# A nanobody against the phosphocarrier protein HPr

The target was the phosphocarrier protein HPr from Bacillota.

Target sequence: MIEKTVKIENELGLHARPAALFVRECSKYKSEIYLKKNDFQINAKSIMGIMAMGISEGDEVEIIVDGPDEERAMSEIVKVLEEL

Starting nanobody sequence: QVQLQESGGGLVQPGGSLRLSCAASGRITSNNGMSWFRQAPGKEREFVAVALASGSRTFYADSVQGRFTVSRDDAKNTVYLQMNSLKPEDTAVYYCAIFDVLKPDGENEYWGQGTQVTVSS

The predicted pose of the binder on its target:
Amino acid sequence: MIEKTVKIENELGLHARPAALFVRECSKYKSEIYLKKNDFQINAKSIMGIMAMGISEGDEVEIIVDGPDEERAMSEIVKVLEEL
Amino acid sequence: QVQLQESGGGLVQPGGSLRLSCAASGRITSNNGMSWFRQAPGKEREFVAVALASGSRTFYADSVQGRFTVSRDDAKNTVYLQMNSLKPEDTAVYYCAIFDVLKPDGENEYWGQGTQVTVSS
């Protein structure tokens, strides 16, 4: 299990279109992937969970990845978040 | 097994209001999200609103923010969508869905059959 906090910068956050792209990327991996903001945690492979979290520019979000491909998954999903 | 039934759709003029209901039967456990989606002819299904199990956290698509209000009655296992200031572009089949925020799409995810909302002069 690995954890990393990222800040959402320079974009409109994770709304409908960016959220769908992010969920699709997360879904490529076997690892469990969760996002946590404040005291609220959702599955990163859930479009409804991502939308409900209400991630805006400037938010800090903790990424939690646990599984056989966790290192690759963390590296790639952080890149996706930076490129949104 | 969870089963969902939407009601409250219909024909309404622009500027009008409708209230949708979706009753869920079966066992609904913690971390459930109760949500609304819609699909217009020839378009992909899109998110409208969600109410989380706590009942105090809600989120809306930008296109409906300020006009629609989602709420839930956990004693009745029912989610509502109050739709005000309706526009022709709100015309769609509206679906309710229940999901577990800790599960990926497709797991512990249940959908209703939909109710038609038509906004036309």

Every structure here was predicted, and every verdict on binding was computed from those structures rather than measured.

## The binder loops along target F40 to I47

The first trial made the swaps V50F/D105S. Binder V50, in CDR2, rested against target A52. D105, in CDR3, touched target S46 and hydrogen-bonded to the backbones of K45 and I47. With these swaps, the complex was predicted to be more stable, and the variant became the template, the best design so far and the basis for further swaps. F50 reached target F40 as well as A52, while S105 kept the hydrogen bonds. The larger ring plausibly filled a hydrophobic space, though neither swap was tested alone.

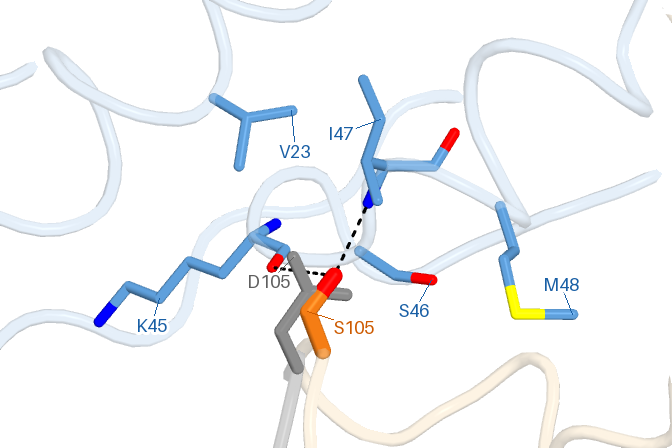
D105S is shown with the old side chain gray, the new one orange, and target residues including K45, S46 and I47 blue. The close-ups each come from a single predicted structure, whose polar contacts are dashed; the discussion ignores those that don't recur across predictions.

R57S/L102A shortened CDR2 residue R57, which hydrogen-bonded to the backbone of target N38, and CDR3 residue L102, whose backbone bonded to target N43. The binder's predicted hold was far weaker, and the template stood. The variant could not be placed reliably, so loss of support in either loop remained only a possible cause.

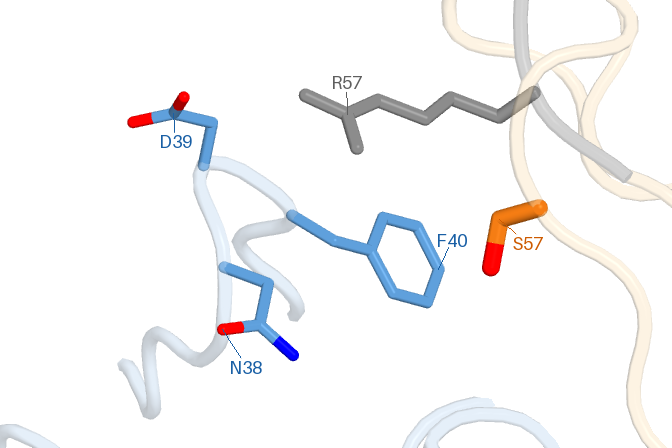
R57S is shown beside target N38, D39 and F40.

K103N/P104S changed adjacent CDR3 residues: K103 grazed target N43 and S46, and P104 lay against target K45. In predicted binding, the variant fell far short of the template. Its pose was uncertain, leaving no contacts to explain the result, although removing proline may have loosened the loop.

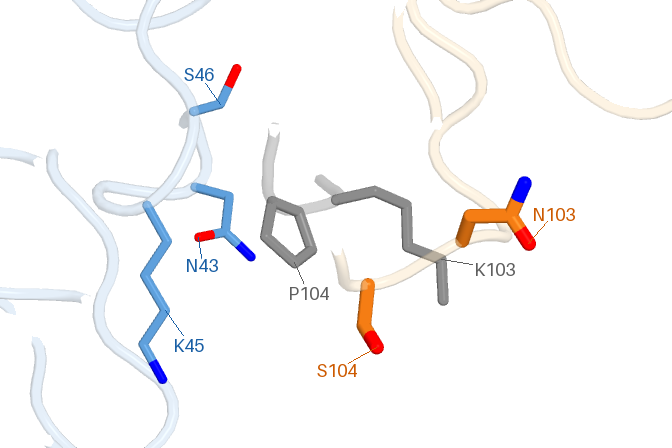
K103N/P104S is laid onto the template's pose near target N43, K45 and S46.

F50W/S105N enlarged the binder's ring on target F40 and A52 and replaced the serine bonded to target K45 and I47. According to the model, the swaps decreased binding, and they were dropped. No dependable pose emerged. Tryptophan may have been too bulky, but its effect was inseparable from that of asparagine.

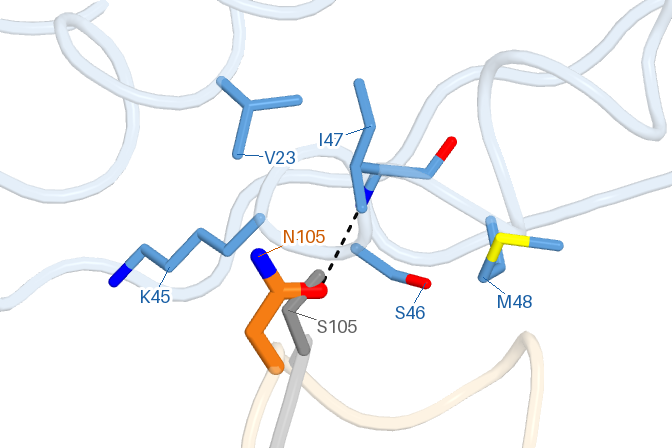
S105N is shown with target V23 and K45 through M48.

F50V/P104V altered that same ring together with the proline on target K45. The pair was predicted to disfavor binding and was not kept. V104 still touched target K45 and binder F59 gained target A52, but V50 no longer reached target F40. Lost aromatic packing or a freer CDR3 could have been responsible.

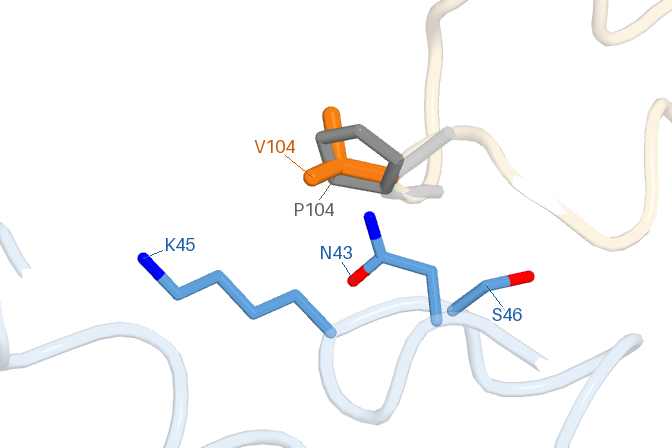
P104V is shown near target N43, K45 and S46.

S105E alone replaced the serine bonded to the backbones of target K45 and I47. The variant was predicted to bind less tightly than the template, so serine stayed. Glutamate made the same hydrogen bonds, and the contacts did not explain the decline.

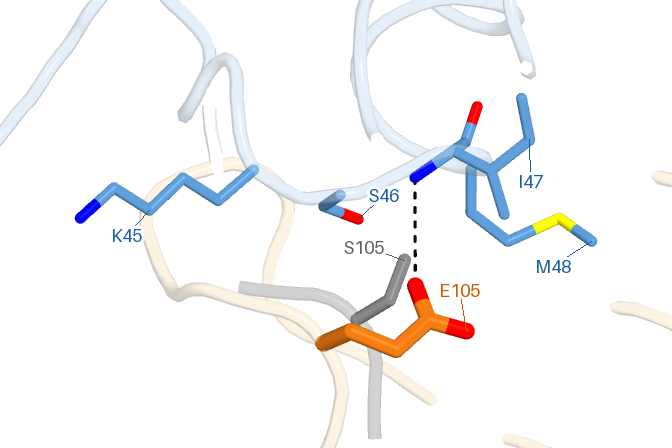
S105E is shown alongside target K45 through M48.

## The surface around target F40

L52A trimmed a CDR2 leucine that had no consistent contact with the target. The modelled complex was less stable, and the swap was set aside. The alanine only brushed target F40, which offered no clear explanation.

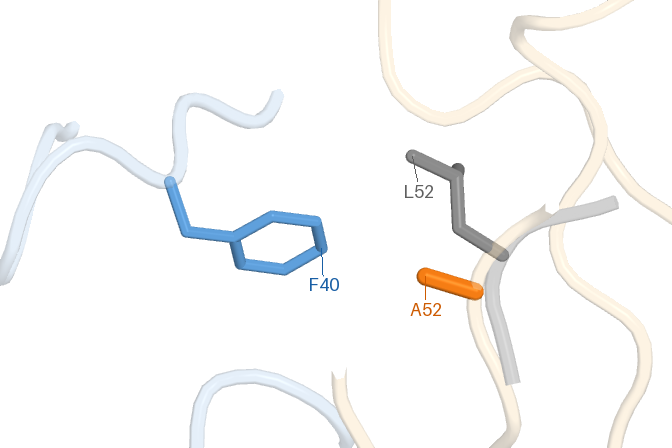
L52A is shown next to target F40.

F59T replaced a CDR2 ring that leaned on target F40. The binder's computed hold was stronger, and this variant became the template. T59 packed against target A52 and hydrogen-bonded to its backbone, while binder L102 gained contact with target Y34. Threonine probably suited this helical site because it offered a hydroxyl for the backbone alongside a methyl group for packing.

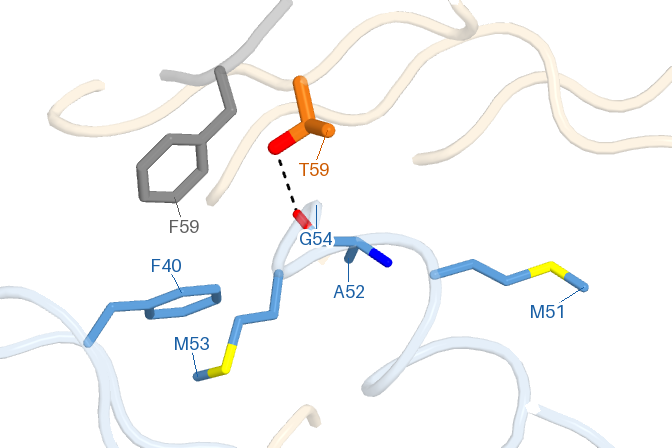
F59T is shown with target F40 and M51 through G54.

R57Y/V101H/K103G spanned CDR2 and CDR3. R57 touched target F40 and bonded to the N38 backbone, V101 lay on target F40 and I42 and paired backbones with N43, and K103 skimmed target N43 and S46. Predicted binding greatly underperformed the template, which was retained. H101 and G103 preserved their predecessors' contacts, but Y57 lost the bond to N38, and binder T59 lost its bond to target A52. These polar losses may have outweighed new packing by binder framework residues F37 and F47 on target M51 and A52, respectively.

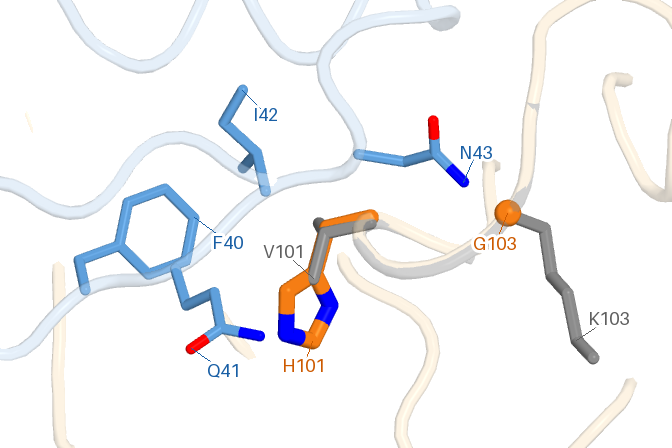
V101H/K103G is shown along target F40 through N43.

L52A was then tried in the T59 template, where the leucine rested on target F40. In the model, the swap increased binding, and it was carried forward. The alanine hardly reached F40, and binder V101 also lost that contact, but binder F37 gained target M51. The smaller residue may have let the binder settle differently, a benefit that apparently depended on having threonine at position 59.

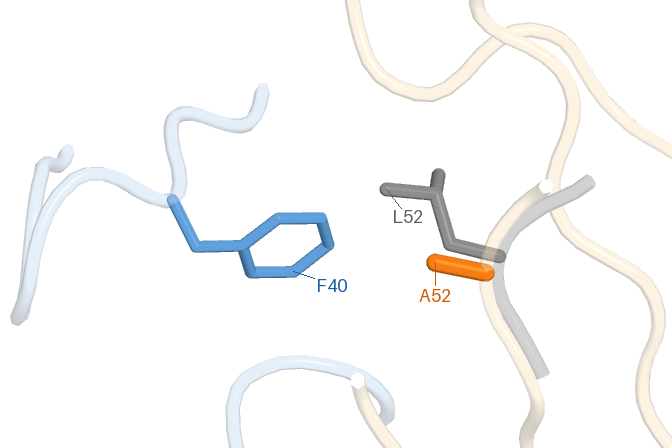
L52A is shown with target F40.

## CDR3 and its neighbors at target Q41 to M48

R57Q/L102I/P104Y replaced the arginine at target N38 and F40, the leucine that touched target Y34 and Q41 and bonded to N43, and the proline on target N43 and K45. Together the swaps strongly disfavored predicted binding and were discarded. Q57 kept only F40, I102 kept only Q41, and Y104 lay on N43 and S46. Binder S105 lost its hydrogen bonds, and binder F37 left target M51, suggesting a disturbance that spread beyond the swapped positions.

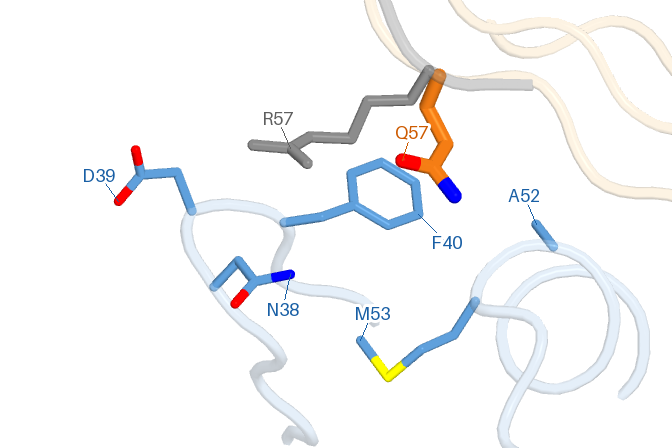
R57Q is shown among target N38, D39, F40, A52 and M53.

S54G/S105E/N108Y changed the serine bonded to target K45 and I47, along with S54 in CDR2 and N108 in CDR3, neither of which touched the target steadily. The variant was predicted to bind more tightly than the template and replaced it. E105 still bonded to K45 and I47, while binder G54 and Y108 made no lasting contact. Binder P104 and E109 lost their packing on target K45 and M48, respectively. The contacts left the gain unexplained. Since S105E alone had fared worse earlier, its companions or the intervening swaps probably mattered.

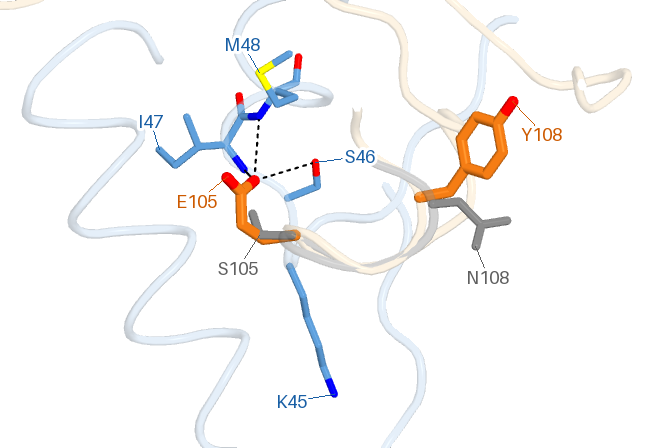
S105E/N108Y is shown with target K45 through M48.

L102Y/K103S/E109N altered the leucine at target Y34, Q41 and N43, the lysine lightly touching target N43 and S46, and a glutamate just reaching target M48. The complex was predicted to be much less stable, and the template stayed. The binder found no trustworthy pose, so crowding by tyrosine was only a conjecture.

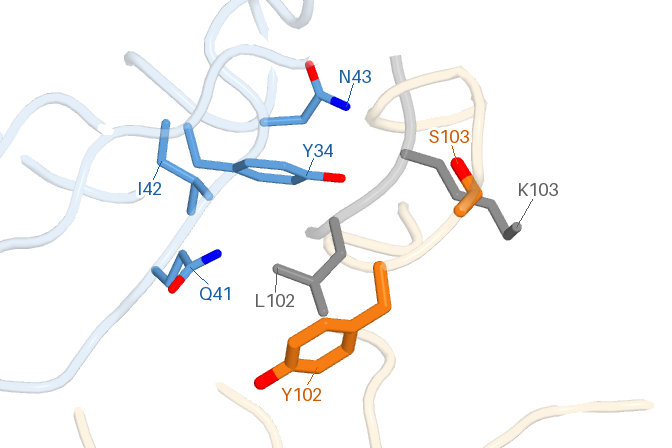
L102Y/K103S is laid onto the template's pose by target Y34 and Q41 through N43.

## The contacts around target A52 and K45

F50V/T59F/E105S restored earlier residues. F50 had touched target F40 and A52, T59 had packed on and bonded to target A52, and E105 had bonded to target K45 and I47. The modelled hold was far weaker, and the swaps were rejected. V50 lost F40 and F59 had no steady partner, whereas S105 stayed bonded. Added packing by binder A97 and E109 on target M48, and by P104 on target K45, apparently could not offset the CDR2 losses.

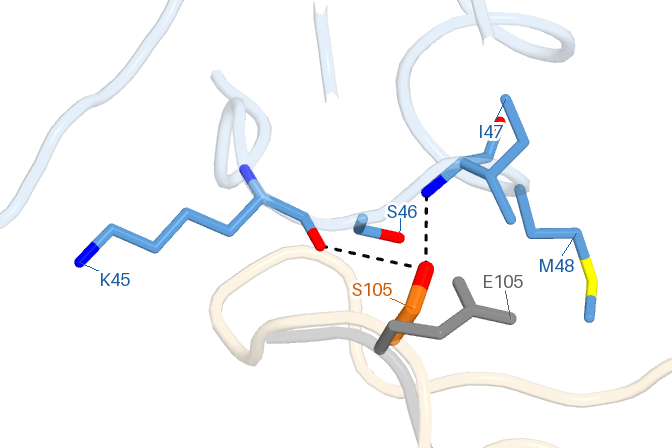
E105S is shown beside target K45 through M48.

P104R replaced the proline, which now rested on target N43. Predicted binding roughly matched the template, and proline was retained. R104 formed a salt bridge with target E32 but also lay against the positively charged target K45, so attraction and repulsion may have cancelled. Proline was thus not indispensable in this setting.

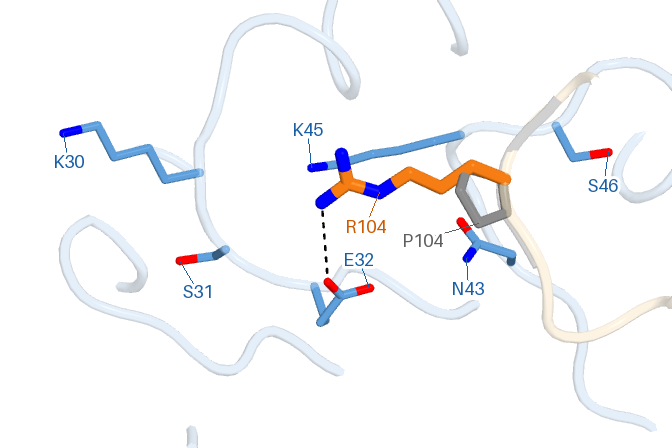
P104R is shown with target residues including E32, N43 and K45.

F50Y/R57K modified the ring on target F40 and A52 and the arginine, which now touched target F40, bonded to the M53 backbone and sat near the like charge of K37. According to the model, binding decreased sharply, and the template stood. The new residues kept those contacts, and K57 added packing on target M53, but binder F37 lost target M51. These small shifts did not readily explain so large a fall.

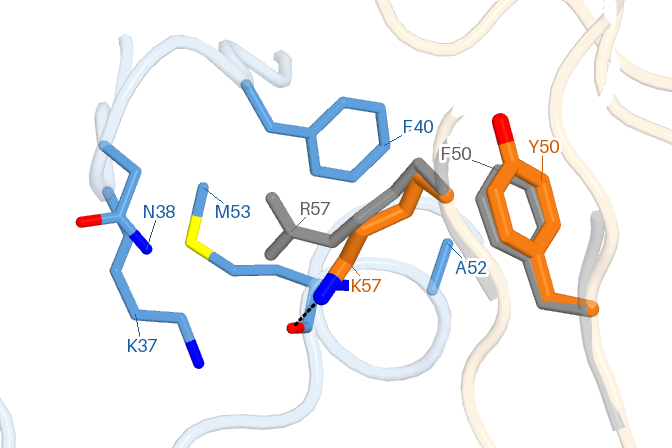
F50Y/R57K is shown among target K37, N38, F40, A52 and M53.

## The interface as a whole

The best design carried V50F/L52A/S54G/F59T/D105E/N108Y. It was predicted to bind far better than the starting nanobody, with a confidently modelled interface.

Final sequence: QVQLQESGGGLVQPGGSLRLSCAASGRITSNNGMSWFRQAPGKEREFVAFAAAGGSRTTYADSVQGRFTVSRDDAKNTVYLQMNSLKPEDTAVYYCAIFDVLKPEGEYEYWGQGTQVTVSS

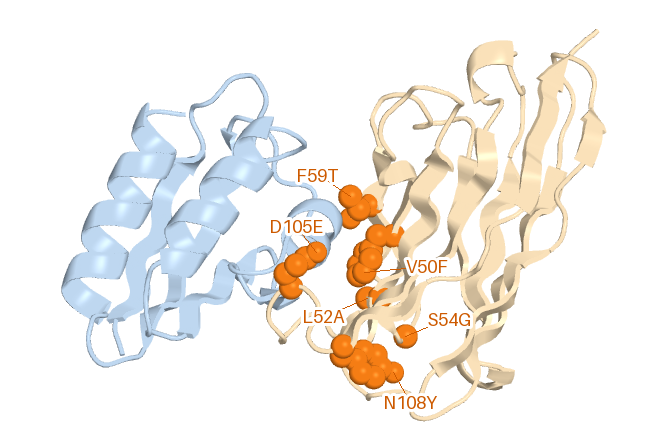
The final complex is shown with the target pale blue, the binder pale orange, and side chains that differ from the start as orange spheres.

The predictions favored aromatic cover for the target's helical M48, G49 and M51, supplied by binder F37, F47, F99 and W111, none of which was varied. In CDR2, they favored phenylalanine at 50 to span target F40 and A52, threonine at 59 to bond to the target backbone and, with that threonine present, alanine at 52. Arginine at 57 added packing and a hydrogen bond to the target backbone.

In CDR3, the favored arrangement used the backbones of binder 101 and 102 to hold target N43, leucine at 102 to cover target Y34 and Q41, and position 105 to bond to target K45 and I47. Serine or glutamate served at 105, depending on context, and proline or arginine at 104.

The predictions argued against returning to phenylalanine at 59 or disturbing the CDR3 hydrogen bonds. Every variant replacing binder F50, R57 or L102 also fared worse, even with similar side chains, although each such swap came with others and could not be blamed alone.